# Fitting an antibody to the strands and loops of a DUF5348 protein

This site on a DUF5348 domain-containing protein from Paenibacillaceae poses a mixed chemical problem. Prolines and aromatic rings lie beside charged side chains and exposed backbone, so an antibody Fv has to cover nonpolar surface while accommodating polar groups. All structures and binding outcomes here are computed predictions, not experimental measurements.

Target: MRKNAFLTYDPSKDQWGVKLRGRWYRMSCGERFGLKIGRTYVGCRLELDTTWYVELPDNTRFILHPRSAYSVSVEA

Starting Fv: VH: EVKLVESGGGLVKPGGSLKLSCAASGFSVNDYFMSWIRQTPEKRLEWVATITGRRPYTYYPDSVKGRFTISKDNARNTLYLQMSSLRSGDTALYYCTREDFDILAMDVWGQGTTVTVSS VL: DVLMTQTPLSLPVSLGDQASISCRSSQSLDNGTVIIQLEWYLQKPGQSPKLLIYKVSDRASGVPDRFSGSGSGTDFTLKISRVEAEDLGVYYCFQGIGLPATFGSGTKLEIK

This is the structural model for those sequences.
């Protein structure tokens, strides 16, 4: 698990990804990771409907804003 | 060389319409976040609109939502701002800006084009 | 809306002085979930604004190291260690996290 990574939106590709050691890695729909909420990482899954979102464990859709960079934990 | 050049400003009466253009060179408007920022006569800076890249999402503050439309023409490498129902409060110098997704900040600005709304 | 309050509104200095400009947000910009998008721009007379600092403390390309940004939560500061003539103009802070994105009212750095 790599904490304090940042999930960013690449507008040239309509893709989300994570930069690890200077390299950007695409996140596909259905991939799971931790989203930092407050001081805690909450497991979630990346999805695309009319817009990008993550599905939280309580089935809430957390809408991702393309100009935001989100603190995440990912498996290295 | 990366460059942004705005045009299309002018004098318009309240309730009128105007379309601003921003020609980009040295990069593709389809690859970056592009925005319009305006500067009022009082020198306040205000965000007006943003459009994303390949899949264009658009965002507006409530003050212009429903009146202004940001768009782009990838073939001409040009950003637009269609303004309608103009008010005196829309009088400003309008800048076009580029933002890289790595830095998430407006690293390139044009020179601006002036819009004056006056009866 | 997130209100960005800058102080002072006018900052007279002598060349070579240290200058410090404050920006306070009406809501915390640090929610633990997103990178803080707090930026500083300089507008010199007759010019467009130019990015100085992004992500609170990162210097933009070509910005001298006499410029430094710091802060967290609601309180942010831009410091200039030794003011030069080319540094004169109006400084704006900006937050890009909340909708709408908002600028501070500006701080004019001018010769005493």
């Amino acid at each position: 698990m790599r904490k304090n990574a940042f999930l960013t939106y690449d507008p040239s590709k309509d893709q989300w990804g994570v930069k690890l050691r200077g390299r950007w890695y695409r996140m596909s729909c259905g991939e799971r990771f931790g989203l930092k909420i407050g001081r805690t990482y909450v497991g979630c899954r990346l999805e695309l409907d009319t817009t990008w979102y993550v599905e939280l464990p309580d089935n809430t859709r957390f809408i991702l804003h393309p100009r935001s960079a989100y603190s995440v934990s990912v498996e290295a | 060389e990366v460059k942004l050049v705005e045009s299309g400003g002018g004098l318009v009466k309240p309730g009128g319409s105007l379309k601003l253009s921003c020609a980009a060179s040295g990069f593709s408007v389809n690859d970056y976040f592009m925005s319009w920022i305006r500067q009022t006569p009082e020198k306040r800076l205000e965000w007006v609109a943003t459009i994303t890249g390949r899949r264009p999402y658009t965002y507006y503050p409530d003050s212009v939502k429903g009146r202004f439309t940001i768009s782009k023409d990838n073939a001409r490498n040009t950003l637009y701002l269609q303004m309608s129902s103009l008010r005196s409060g829309d009088t400003a110098l309008y800048y076009c800006t580029r933002e890289d997704f790595d830095i998430l900040a407006m690293d390139v600005w044009g020179q601006g084009t002036t819009v004056t709304v006056s009866s | 809306d997130v209100l960005m309050t800058q102080t002072p509104l006018s900052l007279p200095v002598s060349l070579g002085d240290q200058a410090s400009i404050s920006c306070r947000s009406s809501q915390s910009l640090d929610n633990g979930t997103v990178i803080i998008q707090l930026e500083w721009y300089l507008q010199k007379p007759g010019q467009s604004p130019k990015l100085l600092i992004y992500k609170v403390s990162d210097r933009a390309s070509g910005v001298p190291d006499r410029f430094s940004g710091s802060g967290s939560g609601t309180d942010f500061t831009l410091k200039i260690s030794r003011v030069e003539a080319e540094d004169l103009g109006v400084y704006y802070c900006f937050q890009g996290i909340g909708l709408p994105a908002t600028f501070g009212s500006g701080t004019k750095l001018e010769i005493k």

Numbering is sequential along each chain. Each design is built from and compared with the reference, the best design so far, initially the starting Fv.

## Heavy-chain Phe33Tyr and Arg55Ser

In the heavy-chain Phe33Tyr and Arg55Ser mutant, predicted target binding is greatly diminished. In the reference, Phe33 in CDR-H1 rests against target Tyr9, Pro11, Pro66 and Arg67. Arg55 in CDR-H2 forms a salt bridge with target Asp14 and a hydrogen bond to the target Thr50 backbone. The variant cannot be placed reliably, so a crowded hydroxyl and a lost charge pair are only possible causes.

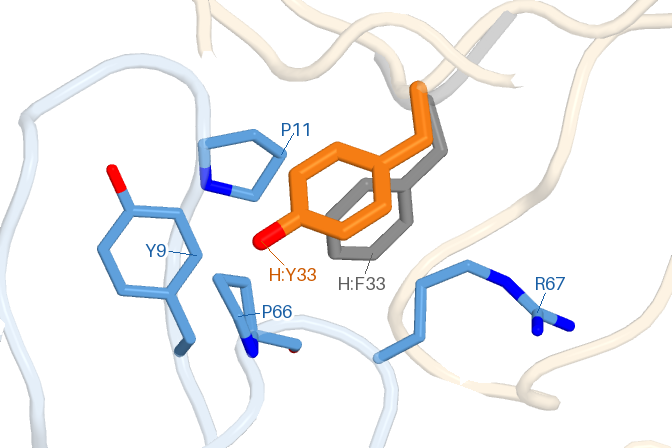
Heavy-chain Phe33Tyr laid onto the reference pose, old side chain gray and new orange, with target Tyr9, Pro11, Pro66 and Arg67 in blue. The close-ups each come from a single predicted structure, whose polar contacts are dashed; the description keeps to bonds found in a majority of the models.

## Light-chain Ile35Val and Gln37Trp

With light-chain Ile35Val and Gln37Trp in CDR-L1, the binder is predicted to rank below the reference. Val35 keeps its backbone hydrogen bond with target Ala69 but stops packing against it. Trp37 reaches target Phe6 and Ala69, giving up glutamine's hydrogen bond to the target Arg67 backbone. The new ring may not repay these losses.

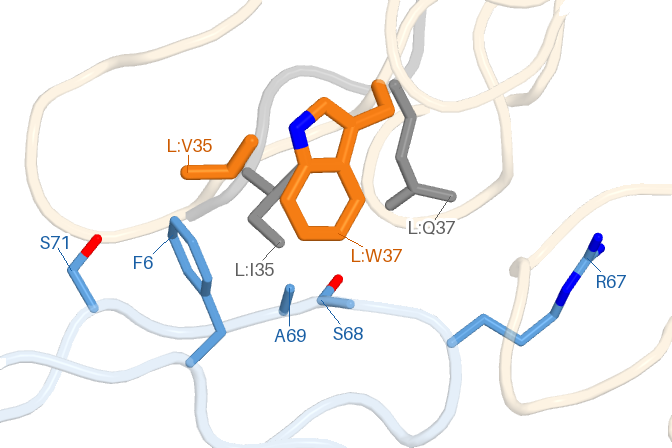
Light-chain Ile35Val and Gln37Trp with target Phe6, Arg67 and Ala69.

## Heavy-chain Asn30Arg and Leu104Val

The heavy-chain Asn30Arg and Leu104Val variant is predicted to bind far less tightly than the reference. Asn30 in CDR-H1 only grazes target Pro11 and Ser12, while Leu104 in CDR-H3 leans on target Arg67. No dependable binding geometry emerges to show whether added charge or shorter reach matters.

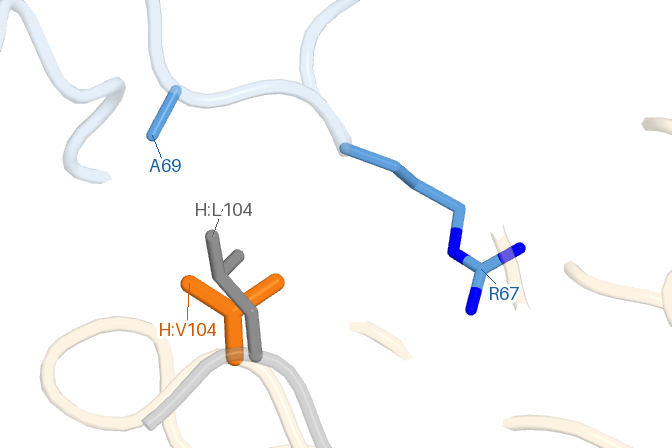
Heavy-chain Leu104Val with target Arg67 and Ala69.

## Heavy-chain Leu104Val and light-chain Thr33Asp

With heavy-chain Leu104Val and light-chain Thr33Asp applied, modelled binding is sharply reduced. Thr33 in CDR-L1 lies against target Tyr70 and hydrogen-bonds to the backbones of target Lys36 and Ser71; the variant's contacts are uncertain. Val104 now appears in two large losses, which casts suspicion on it without isolating it.

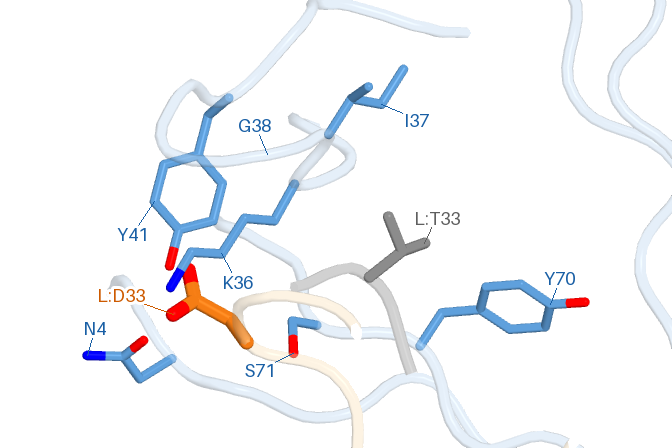
Light-chain Thr33Asp laid onto the reference pose, with target Lys36, Tyr70 and Ser71.

## Heavy-chain Phe33Met and light-chain Ile35Phe

For predicted binding, heavy-chain Phe33Met with light-chain Ile35Phe is detrimental. Met33 retains target Pro11, Pro66 and Arg67 but loses Tyr9, while Phe35 keeps isoleucine's contacts. The salt bridge from heavy-chain Asp102 to target Lys19 also disappears. A flexible methionine may cover the prolines less well than a flat ring.

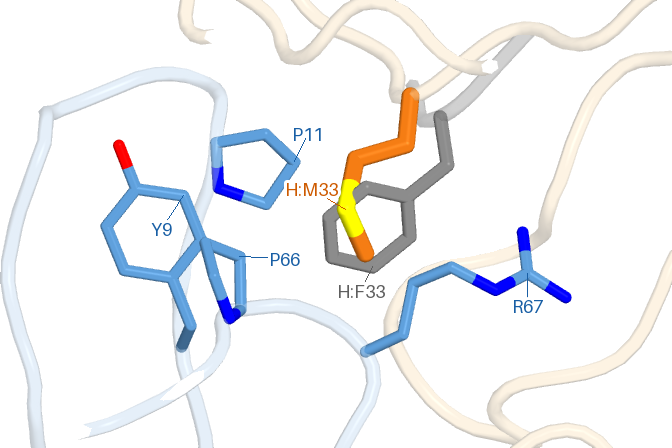
Heavy-chain Phe33Met with target Tyr9, Pro11, Pro66 and Arg67.

## Heavy-chain Thr52Ile and light-chain Ile35Leu

With heavy-chain Thr52Ile and light-chain Ile35Leu, the modelled complex seems more tightly bound. In CDR-H2, Ile52 adds target Tyr9 to threonine's contact with Pro66. Heavy-chain Tyr57 also reaches that tyrosine, although heavy-chain Phe33 leaves it. Leu35 keeps the contacts with target Phe6 and Ala69. Better nonpolar coverage is a plausible explanation, and both substitutions enter the reference.

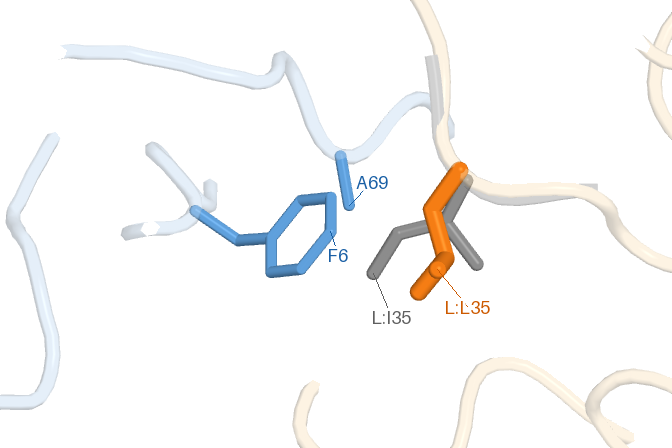
Light-chain Ile35Leu with target Phe6 and Ala69.

## Heavy-chain Asp31Leu and light-chain Thr33Trp

In the heavy-chain Asp31Leu and light-chain Thr33Trp mutant, predicted binding is greatly diminished. Leu31 still meets target Ser12 but offers it no polar side chain. Trp33 packs against target Ile37 and Phe62, abandoning Tyr70 and the Lys36 backbone bond. Both substitutions remove polar groups that may suit these spots.

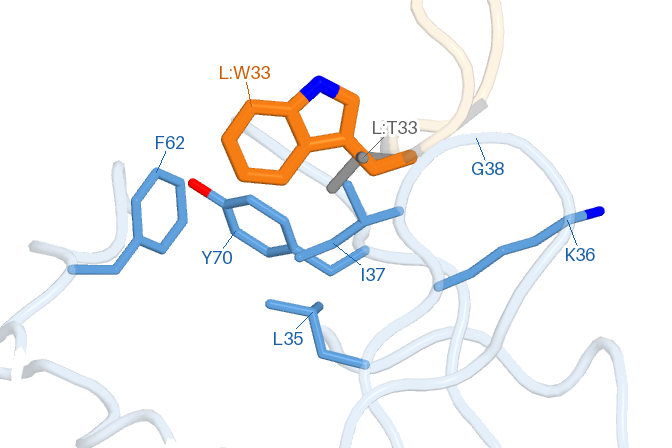
Light-chain Thr33Trp with target Lys36, Ile37, Phe62 and Tyr70.

## Light-chain Val34Thr and Ile97Thr

With light-chain Val34Thr and Ile97Thr, the binder is predicted to rank above the reference. Thr34 keeps target Tyr70 and loses Ser68, while position 97 in CDR-L3 has no persistent target contact before or after. The contacts do not explain the gain. Both threonines are carried forward.

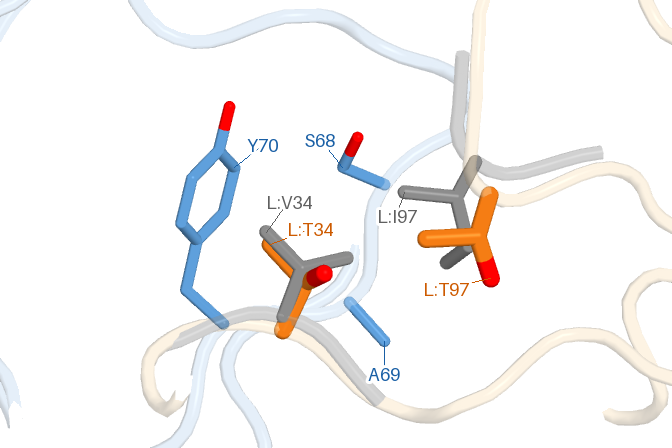
Light-chain Val34Thr and Ile97Thr with target Ser68, Ala69 and Tyr70.

## Heavy-chain Ile52Thr and light-chain Thr34Val

The variant with heavy-chain Ile52Thr and light-chain Thr34Val is predicted to bind less tightly than the reference. Ile52 now spans target Tyr9, Pro66 and Arg67, whereas threonine reaches only Pro66. Val34 still meets target Tyr70. Lost packing suggests a role for position 52, but either reversion could contribute.

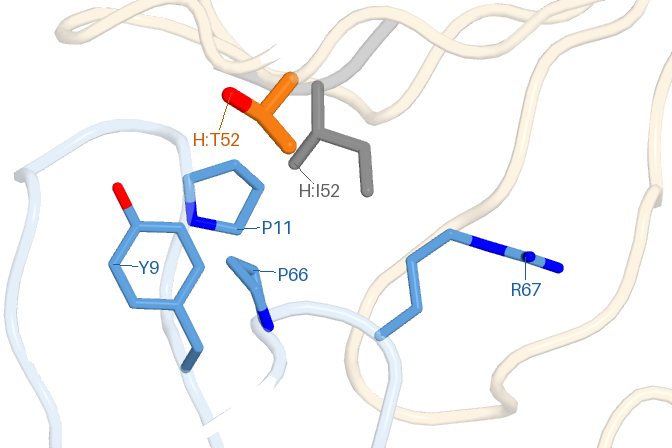
Heavy-chain Ile52Thr with target Tyr9, Pro11, Pro66 and Arg67.

## Heavy-chain Asp31Asn and Ile52Trp

With heavy-chain Asp31Asn and Ile52Trp applied, binding is expected to be reduced. Asn31 stays against target Ser12. Trp52 keeps target Pro66 but trades Tyr9 and Arg67 for Pro11, and heavy-chain Arg55 loses target Asp14. The bulky indole may displace its loop neighbours.

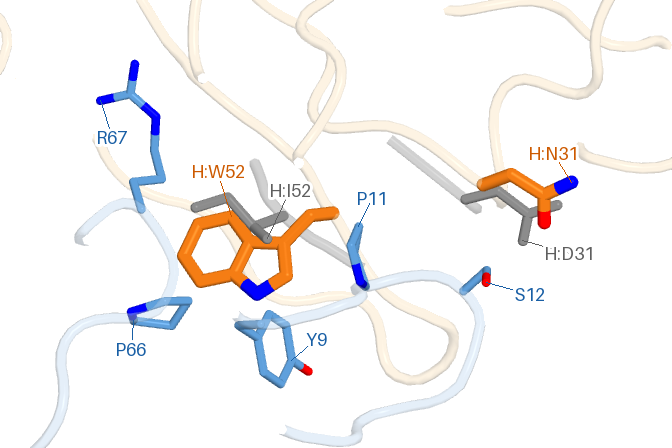
Heavy-chain Ile52Trp and Asp31Asn with target Tyr9, Pro11, Ser12 and Pro66.

## Light-chain Thr34Phe and Leu35Phe

For predicted binding, light-chain Thr34Phe with Leu35Phe is strongly detrimental. Phe34 leaves target Tyr70, and Phe35 keeps its packing but loses the backbone bond with target Ala69. Light-chain Gln37 also loses its bond to target Arg67. Adjacent rings probably push CDR-L1 away from the target backbone.

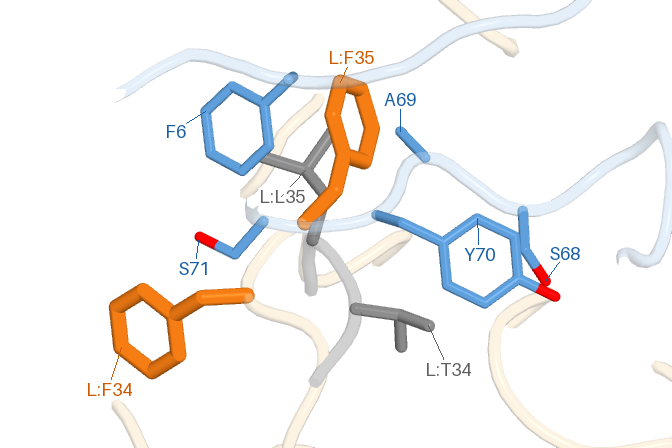
Light-chain Leu35Phe and Thr34Phe with target Phe6, Ala69 and Tyr70.

## Heavy-chain Arg55Phe and light-chain Thr34Gly

With heavy-chain Arg55Phe and light-chain Thr34Gly, the modelled complex seems much more loosely bound. Phenylalanine cannot replace arginine's salt bridge to target Asp14, and glycine has no side chain to lay against target Tyr70. Either could matter, but the variant's placement is unresolved.

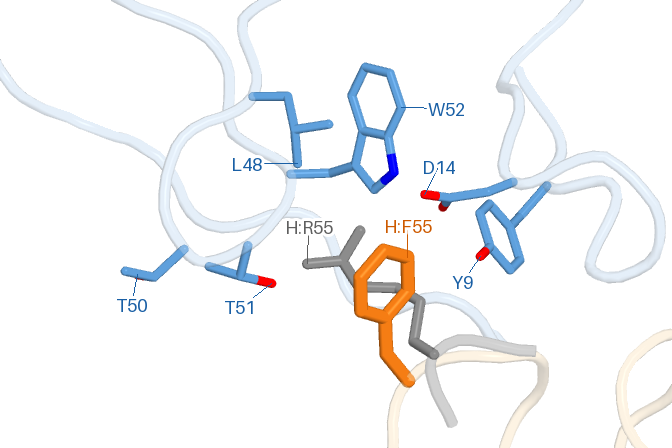
Heavy-chain Arg55Phe with target Tyr9, Asp14 and Thr50.

## Heavy-chain Ile52Thr and light-chain Gln37Leu

In the heavy-chain Ile52Thr and light-chain Gln37Leu mutant, predicted binding is roughly preserved, and the reference stays. This time Thr52 holds target Tyr9 as well as Pro66. Leu37 loses the bond to the target Arg67 backbone, and heavy-chain Arg55 loses its salt bridge, so neither interaction appears indispensable.

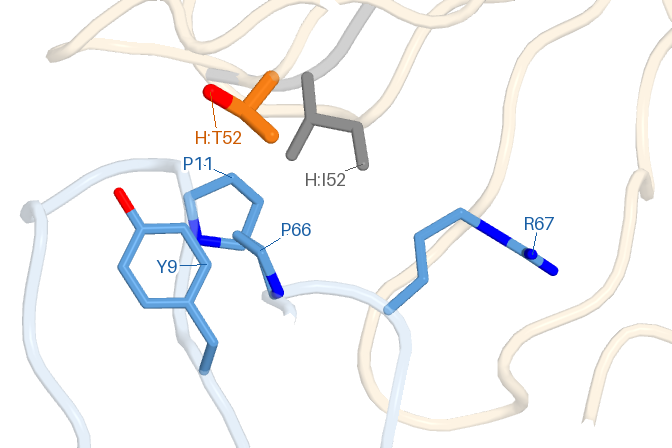
Heavy-chain Ile52Thr with target Tyr9, Pro11, Pro66 and Arg67.

## Heavy-chain Leu104Glu and light-chain Phe94Tyr

With heavy-chain Leu104Glu and light-chain Phe94Tyr, the binder is predicted to rank far below the reference. Both original residues only brush target Arg67. Tyr94 in CDR-L3 gains a hydrogen bond to it, but Glu104 forms no salt bridge. The carboxylate may shed water without finding a partner.

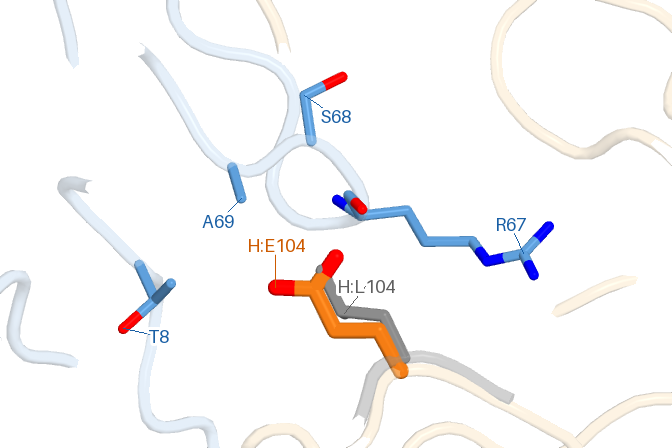
Heavy-chain Leu104Glu with target Thr8, Arg67, Ser68 and Ala69.

## Heavy-chain Phe33Met and light-chain Thr34Tyr

The variant with heavy-chain Phe33Met and light-chain Thr34Tyr is predicted to bind less tightly than the reference. Met33 loses target Pro66. Tyr34 covers target Ser68 and Tyr70, while light-chain Thr33 loses the latter. This second setback involving methionine fits a preference for phenylalanine, without proving it.

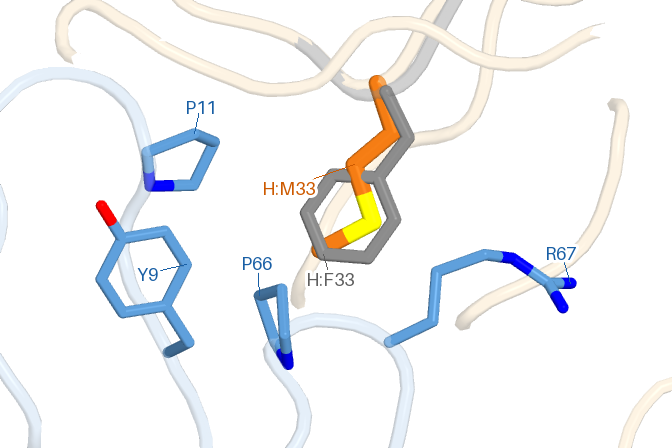
Heavy-chain Phe33Met with target Tyr9, Pro11, Pro66 and Arg67.

## Heavy-chain Tyr32Leu and light-chain Gly32Ile

With heavy-chain Tyr32Leu and light-chain Gly32Ile applied, computed binding is sharply reduced. Leu32, like tyrosine, only skims target Pro11, and Ile32 gains packing against target Gly38. These contacts leave the loss unexplained; altered loop shape is one possibility.

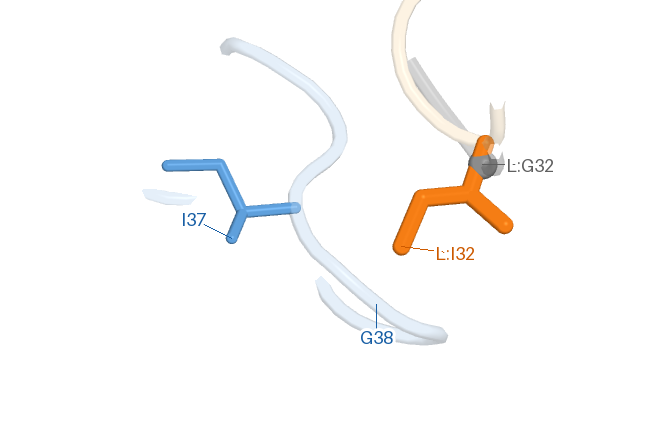
Light-chain Gly32Ile with target Ile37 and Gly38.

## Heavy-chain Glu99Thr and Phe101Val

For predicted binding, heavy-chain Glu99Thr with Phe101Val in CDR-H3 is beneficial, and both are kept. Thr99 gives up a salt bridge with target Arg67. Val101 retains target Pro11 but loses Tyr9, Asp10 and Trp24. Elsewhere, heavy-chain Asn30 gains a backbone bond with target Ser12, and heavy-chain Tyr59 and Leu104 meet target Arg67 and Ser68, respectively. Smaller side chains may let neighbouring loops settle more favourably.

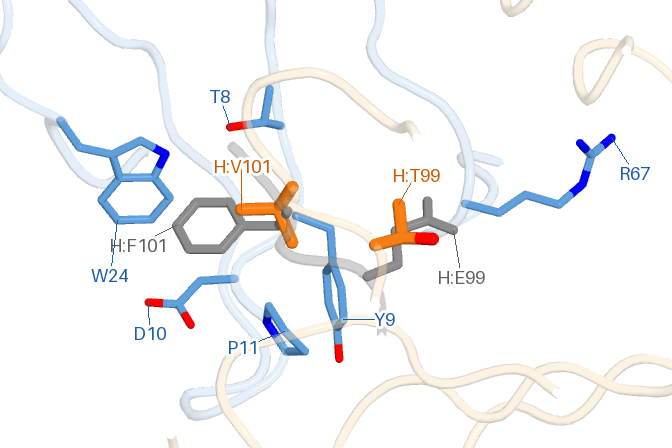
Heavy-chain Phe101Val and Glu99Thr with target Tyr9, Pro11, Trp24 and Arg67.

## What this target asks of a binder

The best design combines heavy-chain Thr52Ile, Glu99Thr and Phe101Val with light-chain Val34Thr, Ile35Leu and Ile97Thr. It is predicted to bind far better than the start, with a confidently modelled interface.

Final Fv: VH: EVKLVESGGGLVKPGGSLKLSCAASGFSVNDYFMSWIRQTPEKRLEWVATIIGRRPYTYYPDSVKGRFTISKDNARNTLYLQMSSLRSGDTALYYCTRTDVDILAMDVWGQGTTVTVSS VL: DVLMTQTPLSLPVSLGDQASISCRSSQSLDNGTTLIQLEWYLQKPGQSPKLLIYKVSDRASGVPDRFSGSGSGTDFTLKISRVEAEDLGVYYCFQGTGLPATFGSGTKLEIK

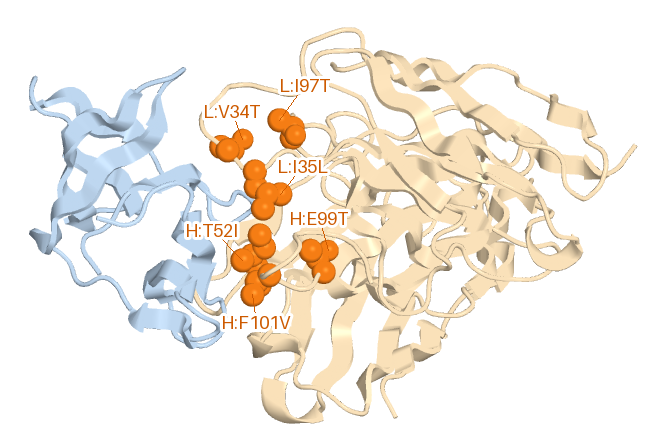
The final complex, target pale blue and binder pale orange, with side chains that differ from the start as orange spheres.

The predictions favor nonpolar cover of target Tyr9, Pro11, Pro66 and Arg67, shared by heavy-chain Phe33 and a medium-sized Ile52, with compact residues at heavy-chain 99 and 101. Around this patch, heavy-chain Arg55 and Asp102 pair with target Asp14 and Lys19, and heavy-chain Asn30, Asp31 and Arg54 hydrogen-bond to target Ser12.

On the light chain, they favor small polar residues at 33 and 34 against target Tyr70, and leucine at 35 against target Phe6, preserving hydrogen bonds to the target backbone at Lys36, Ala69 and Ser71. Light-chain Gln37, Gly96 and Thr97 hydrogen-bond to target Arg67.

They disfavor designs with bulky rings in CDR-L1 or at heavy-chain 52, valine or glutamate at heavy-chain 104, or replacements for heavy-chain Phe33, heavy-chain Arg55 or light-chain Gly32. Because every design changes two residues, each single-position preference remains an inference.